# Fitting a helical minibinder to a RelE/ParE toxin

A tyrosine on a strand near the start of the chain marks one end of this binding site, and two helices rich in leucine and isoleucine form the rest. The target is a type II toxin-antitoxin system toxin of the RelE/ParE family, from Gammaproteobacteria.

Target: MRAYRLSPQAEQTLQDIIGWTIDHFGIDQAVKYKDQLIARLASLAAEEAPHGRPCNILLAGKRHGTDLEYYCEGRHYIIYSNSPDALLVLDFVHGSRDLETIIQDLSKSR

Starting binder, 63 residues: MKELKKLEKEFEKIVKKALKELQKIQKKIKKSGDPEARQKLREMFWIFFRIEYRLDSMERAAQ

Predicted complex (target, then binder):
Amino acid sequence: MRAYRLSPQAEQTLQDIIGWTIDHFGIDQAVKYKDQLIARLASLAAEEAPHGRPCNILLAGKRHGTDLEYYCEGRHYIIYSNSPDALLVLDFVHGSRDLETIIQDLSKSR
Amino acid sequence: MKELKKLEKEFEKIVKKALKELQKIQKKIKKSGDPEARQKLREMFWIFFRIEYRLDSMERAAQ
């Protein structure tokens, strides 16, 4: 089974999301969200349907050459890269944010 | 490796139980409104959640 790992930035973002969820909805909702997220990351790492999509779709016509993928889980996009050995989560991005700029920055910092 | 997998699953159960207990604590803290207690609750939840997904990932790498 292919593992999944979170980058330091992804862990910090996830900590912020969880803290916000606890503050606004309580721990029961945070437990539900984390269970869904763990199951999703596991499924993506195992290459099971439903699959993520290439980030190049979001960059249409401006930049190509990123191998990053995304999956929309709830209110956030999971941005990740694939390798034979692991799925590496680079960040989580709220759906209201400018995904194109964020994806370009994540691609450069790799 | 079967023994390591079994141990990791037992730890996962303990972590999930601990997270559910934090919900009971949050109800008491919400009534009091203590901001330091709220911050510690968020930190405790994060610590257990981080352990949980790292254990889950280790189990998958061992399969």
């Amino acid at each position: 089974m292919r593992a999944y790992r979170l980058s330091p930035q992804a862990e910090q973002t996830l900590q912020d999301i969880i803290g916000w969820t606890i503050d606004h909805f309580g721990i029961d909702q945070a437990v539900k969200y984390k269970d869904q997220l763990i199951a999703r990351l596991a499924s993506l790492a195992a290459e099971e349907a439903p699959h993520g999509r290439p980030c190049n779709i979001l960059l249409a016509g401006k930049r190509h050459g990123t191998d990053l993928e995304y999956y929309c889980e709830g209110r956030h996009y999971i941005i990740y890269s694939n390798s034979p050995d692991a799925l590496l989560v680079l960040d989580f991005v709220h759906g209201s944010r400018d995904l194109e700029t964020i994806i370009q920055d994540l691609s450069k910092s790799r | 490796m079967k023994e390591l997998k079994k141990l990791e699953k037992e730890f996962e159960k303990i972590v999930k139980k601990a997270l559910k207990e934090l919900q009971k604590i949050q109800k008491k803290i919400k009534k009091s409104g203590d901001p330091e207690a709220r911050q510690k609750l968020r930190e405790m939840f994060w610590i257990f959640f981080r352990i949980e997904y790292r254990l889950d990932s280790m189990e998958r790498a061992a399969q």

The binder lays its second helix along the site, reaching from the target's I27 to that tyrosine, Y4, while its first helix touches I27 and K34. All structures and shifts in binding here are computed, and none has been checked by measurement. Each variant is made from, and compared with, the best binder so far, called the working design. Changes always refer to the binder.

## F45I and Y53M

What happens when two aromatic rings in the second helix become aliphatic side chains? Predicted binding stays about the same, so the starting binder remains the working design.

F45 touches the target's I18, I22, I27, A30, V31 and K34, whereas isoleucine reaches only I22 and I27. M53 gives up hydrogen bonds to the target's Y4 and E11 but packs against L14 and I38. The binder's W46 and F49 pick up I18, A30 and V31, which may compensate.

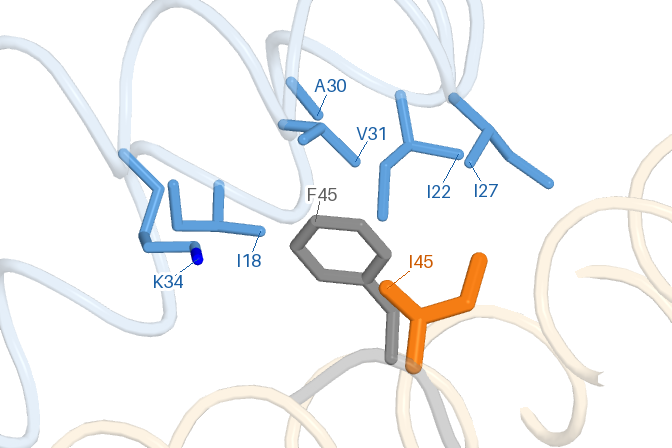
F45I beside the target's I18, I22, I27, A30, V31 and K34, with the old side chain gray, the new one orange and target residues blue. Here and below, any dashes link polar atoms that lie close in one sampled model; the text goes by what most predictions agree on, which may be fewer bonds.

## L19Y and A61E

How do a ring in the first helix and an acid near the tail fare? Together they are predicted to improve binding, and both enter the working design.

L19 rests only on the target's K34, while the larger tyrosine also covers V31. A61 merely grazes the target's M1 and A3, but glutamate forms a salt bridge with R5. Either gain could be responsible.

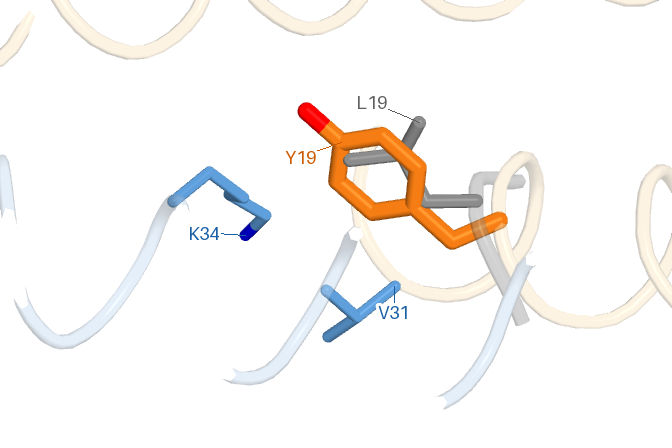
L19Y with the target's V31 and K34.

## F49Q and R60K

Can glutamine replace a ring while lysine replaces arginine? The pair is predicted to impair binding and is dropped.

F49 lies against the target's L14, I18, K34 and I38. Glutamine retains only K34, adding a hydrogen bond that is probably a poor trade for covering hydrophobic surface. K60 also loses arginine's contacts with the target's M1, Y4 and A42.

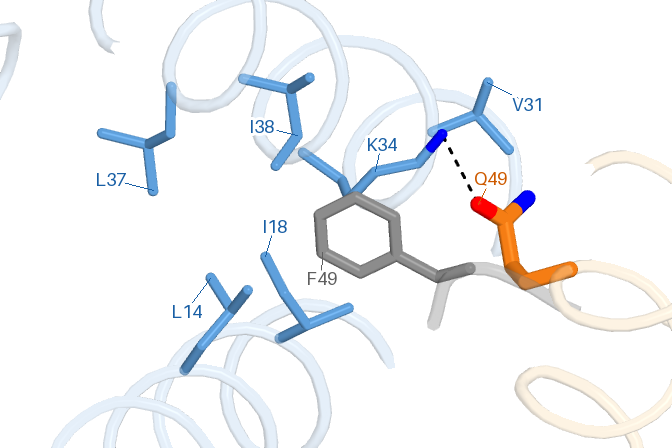
F49Q among the target's L14, I18, V31, K34, L37 and I38.

## Q23D, Q26N, S57E and R60A

What comes of reworking both ends of the interface? Binding is predicted to improve, and the working design takes all four changes.

The binder's shorter D23 and N26 still touch the target's I27, although position 26 loses its backbone hydrogen bonds. E57 lets go of the target's Y4, A60 only brushes A3, and the binder's E61 loses its salt bridge to R5. These losses do not explain the gain, but they suggest that the tail's contacts are dispensable.

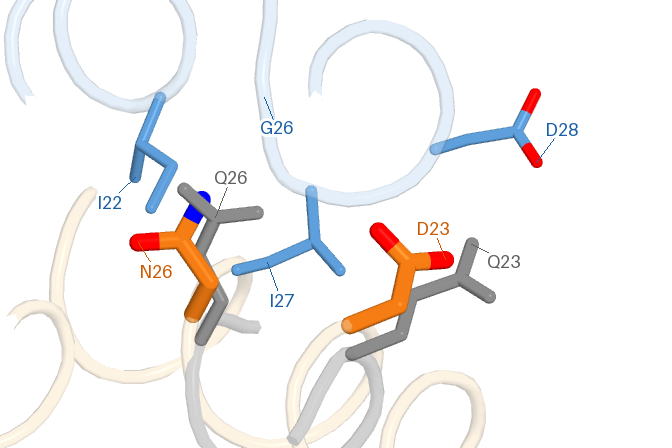
Q26N and Q23D near the target's I22, G26, I27 and D28.

## F45K

Can lysine stand in for phenylalanine? This change is predicted to impair binding severely, so F45 stays.

The ring sits among the target's I18, I22, I27, A30 and V31, and with lysine no reliable bound structure emerges. Burying a charge there is probably costly, which fits the earlier tolerance of isoleucine.

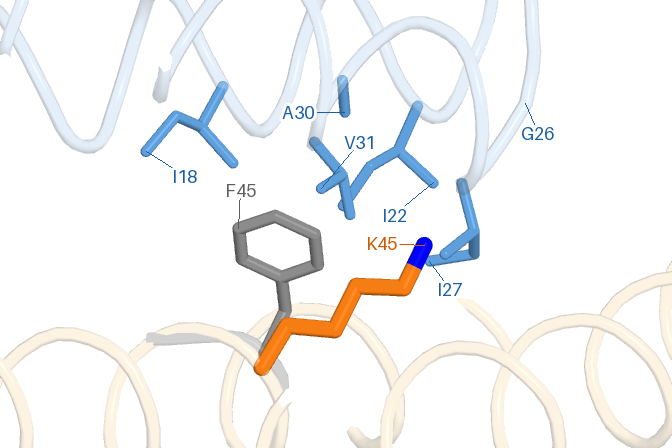
F45K, laid onto the earlier design's pose, amid the target's I18, I22, I27, A30 and V31.

## L41V

What does a smaller side chain do at position 41? It is predicted to improve binding, and V41 joins the working design.

Leucine packs against the target's I27, whereas valine only skims I22 and I27. The contacts offer no clear reason for the benefit, though a little extra room might help neighboring residues settle.

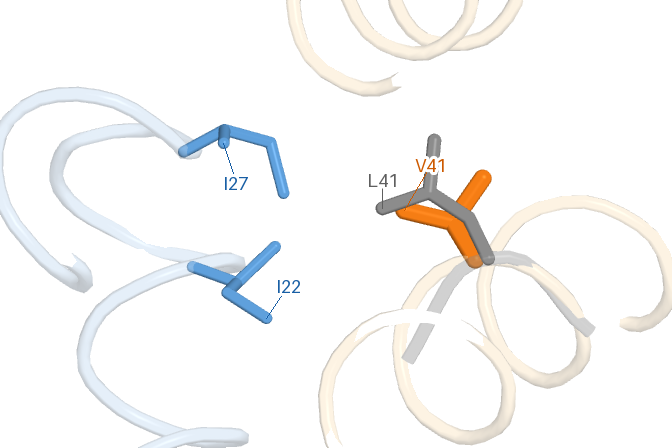
L41V beside the target's I22 and I27.

## D23H, R38K, V41Y and A60Y

How does the binder take three new rings and a swap of basic residues? Predicted binding falls sharply, and none of these changes is kept.

In the working design, the binder's D23 touches the target's I27, R38 pairs with the target's D23, and V41 and A60 make only glancing contact. The variant cannot be placed with confidence. Crowding near I27 is plausible, but no single change can be blamed.

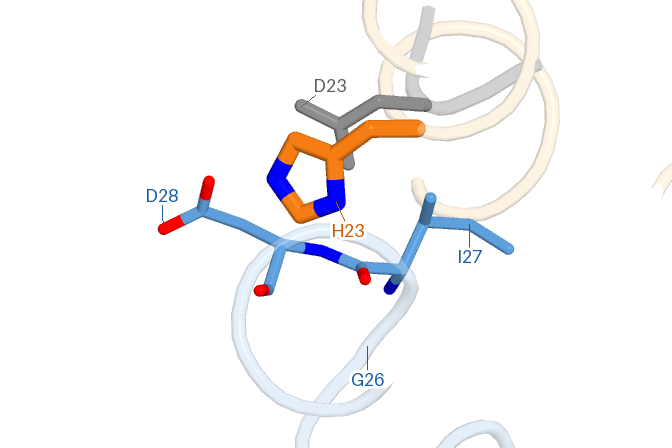
D23H, laid onto the earlier design's pose, near the target's G26, I27 and D28.

## Y19L and Y53I

What if both tyrosines become aliphatic? The variant is predicted to impair binding and is set aside.

L19 holds the target's V31 but loses K34. Y53 packs against the target's Y4 and L6 and hydrogen-bonds to the L6 backbone, while isoleucine hardly reaches them. Thinner packing at either position may be the cause.

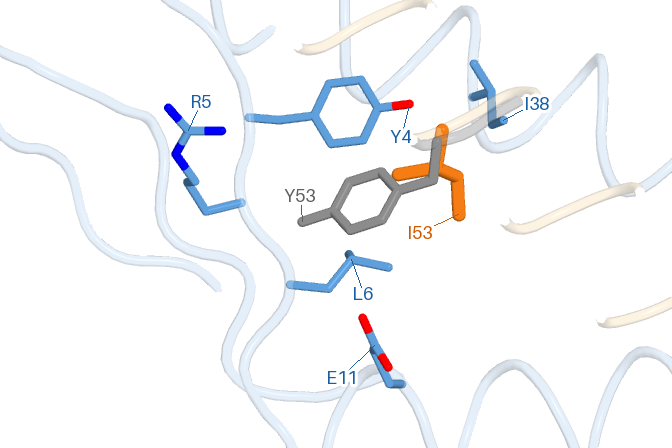
Y53I with the target's Y4, R5, L6, E11 and I38.

## R42N and W46K

Can asparagine and lysine replace two large residues? A steep loss of binding is predicted, leaving the working design unchanged.

R42 lies over the target's G19 and forms a salt bridge with its D23, while W46 spreads across E11, L14, Q15 and I18. The variant has no dependable bound structure. Asparagine likely cannot span the gap, and lysine lacks tryptophan's broad face, but their effects are not separated.

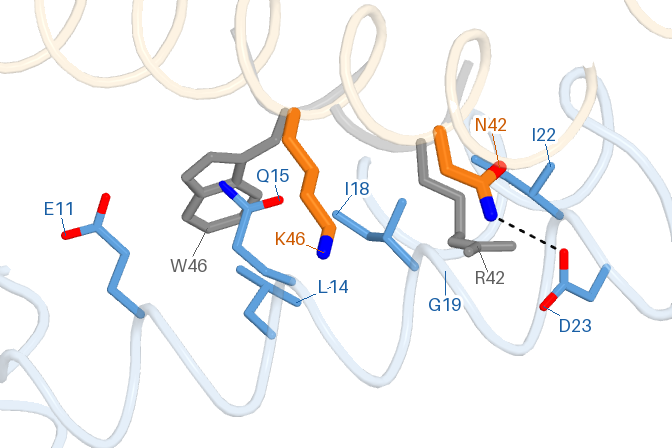
W46K and R42N along the target's E11, L14, Q15, I18, G19, I22 and D23.

## D34T and R50K

Do a loop change and a different positive side chain matter? They leave predicted binding roughly level and are not adopted.

The binder's position 34 stays clear of the target either way. K50 gains a salt bridge to the target's E11 that R50 lacks, but the binder's R38 loses its bridge to the target's D23, perhaps cancelling any benefit.

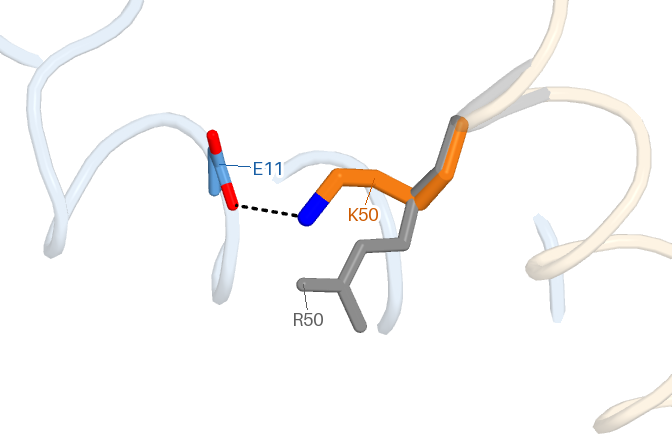
R50K and the target's E11.

## E43D

What does shortening this acid do? It makes little difference to predicted binding, and E43 is retained.

Neither side chain touches the target consistently. The neighboring R42 adds packing against the target's I22 and D23, to no evident advantage.

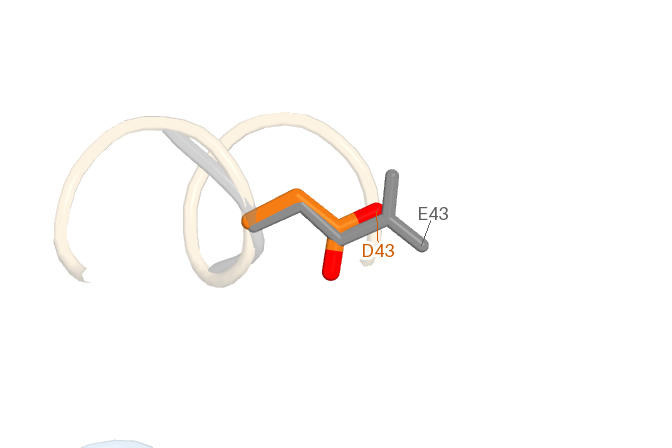
E43D, with no target residue close enough to draw.

## V41A and E52I

What follows from trimming position 41 further and making position 52 hydrophobic? The combination is predicted to impair binding heavily and is discarded.

V41 lightly touches the target's I22 and I27, and E52 forms a salt bridge with K34 despite sitting near the like-charged D35. No convincing complex is modelled for the variant. Losing the charge partner for K34 may matter, as may shrinking position 41 too far.

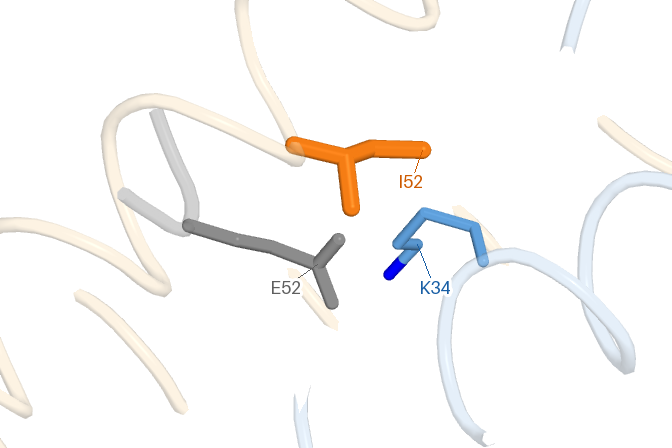
E52I next to the target's K34.

## Y19F and Y53F

Can the two tyrosines do without their hydroxyls? Removing both is predicted to impair binding greatly, so the tyrosines stay.

F19 preserves the contacts with the target's V31 and K34. F53 keeps Y4 but loses both packing and the hydrogen bond at L6, and the binder's F49 slips off L6 too. That points toward position 53, yet it does not explain the size of the drop, since methionine there was tolerated in an earlier pairing.

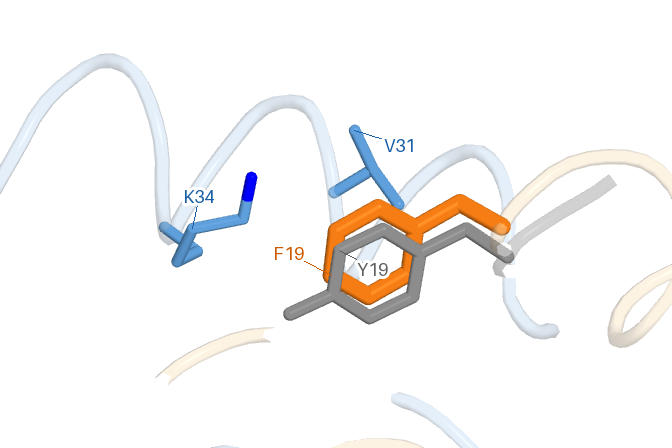
Y19F against the target's V31 and K34.

## F45Y and Y53H

What about exchanging one ring for another at both positions? Predicted binding is far weaker, and neither change is carried forward.

The variant yields no trustworthy bound arrangement. Y45 may push a hydroxyl into the hydrophobic patch around the target's I18 and V31, while the shorter H53 may fail to reach L6 as tyrosine does.

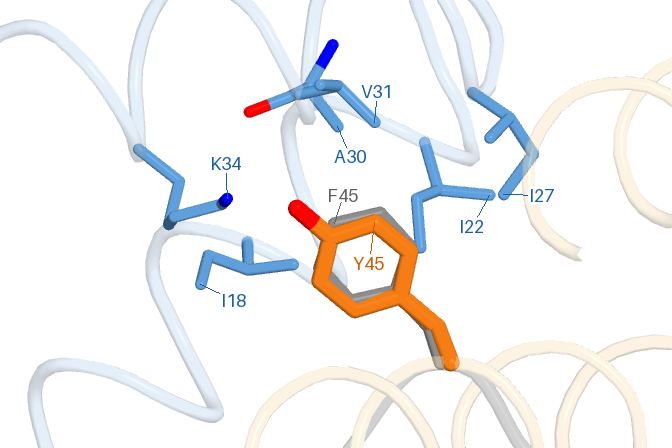
F45Y among the target's I18, I22, I27, A30, V31 and K34.

## D23E and F49E

How do glutamates suit these two positions? They are predicted to impair binding by a wide margin, and the working design stands.

The binder's E23 keeps the target's I27, adding a hydrogen bond to its backbone and contact with G26. E49 forms a salt bridge with K34 but abandons L6, L14 and I38 and approaches the negative D35. As with glutamine, a polar contact seems unable to replace the ring's packing.

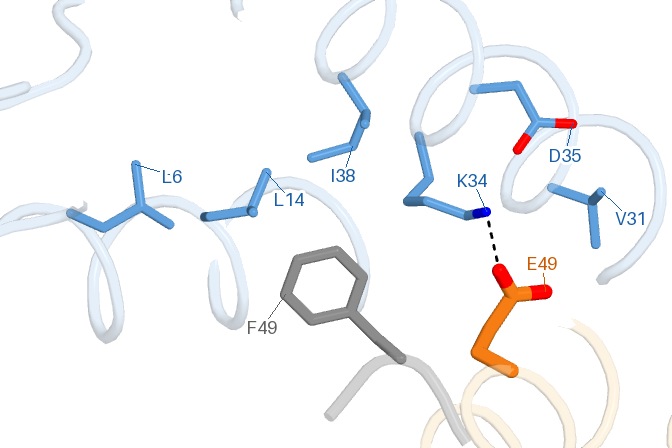
F49E with the target's L6, L14, V31, K34, D35 and I38.

## R42L and D56R

What if one arginine is removed and another introduced farther along the helix? This is predicted to impair binding, so both changes are left behind.

L42 packs against the target's G19 and I22 but cannot form the salt bridge with its D23. R56 keeps aspartate's hydrogen bond to the target's Y4 and adds I38, while the binder's Y53 shifts off L6. Either the lost charge pair or that shift could outweigh the new packing.

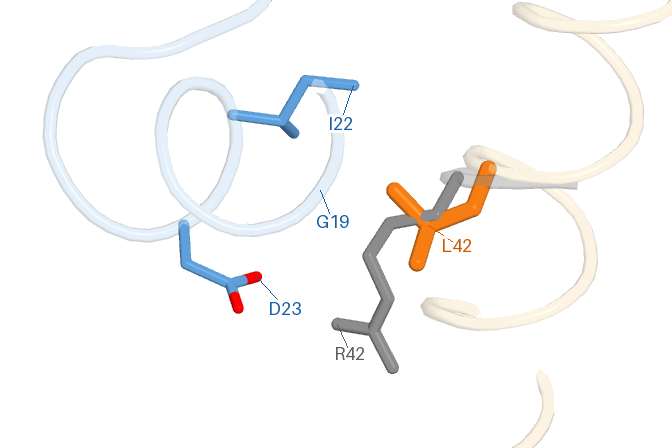
R42L near the target's G19, I22 and D23.

## What this target wants from a binder

The best design overall carries L19Y, Q23D, Q26N, L41V, S57E, R60A and A61E. It is predicted to bind far better than the starting binder, with a confidently modelled interface.

Final binder: MKELKKLEKEFEKIVKKAYKELDKINKKIKKSGDPEARQKVREMFWIFFRIEYRLDEMEAEAQ

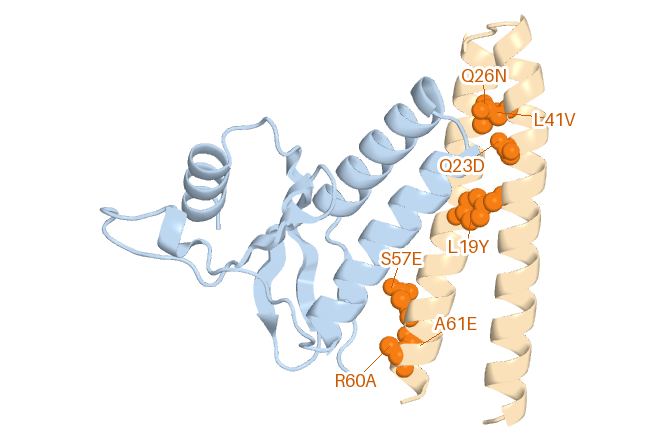
The final complex, with the target pale blue, the binder pale orange and side chains that differ from the start as orange spheres.

The predictions favor a hydrophobic stripe along the binder's second helix: F45 in the patch around the target's I18, I22 and V31, W46 across L14 and Q15, and F49 against L6, L14 and I38. Tyrosines flank it, with Y53 at the target's Y4 and L6 and Y19 over V31 and K34.

Around this core, the favored design pairs R38 and R42 with the target's D23, E52 with K34, and D56 with Y4. Near the target's I27, it uses compact side chains at binder positions 23, 26 and 41. Positions 34, 43 and 50 tolerate the modest changes tried, and the tail appears not to need steady contact.

The clearest thing to avoid is lysine at position 45. Evidence from combined changes also argues against polar replacements at 46 and 49, removing both tyrosines, and giving up the charges at 42 or 52. Here, a new salt bridge is not expected to make up for lost hydrophobic packing.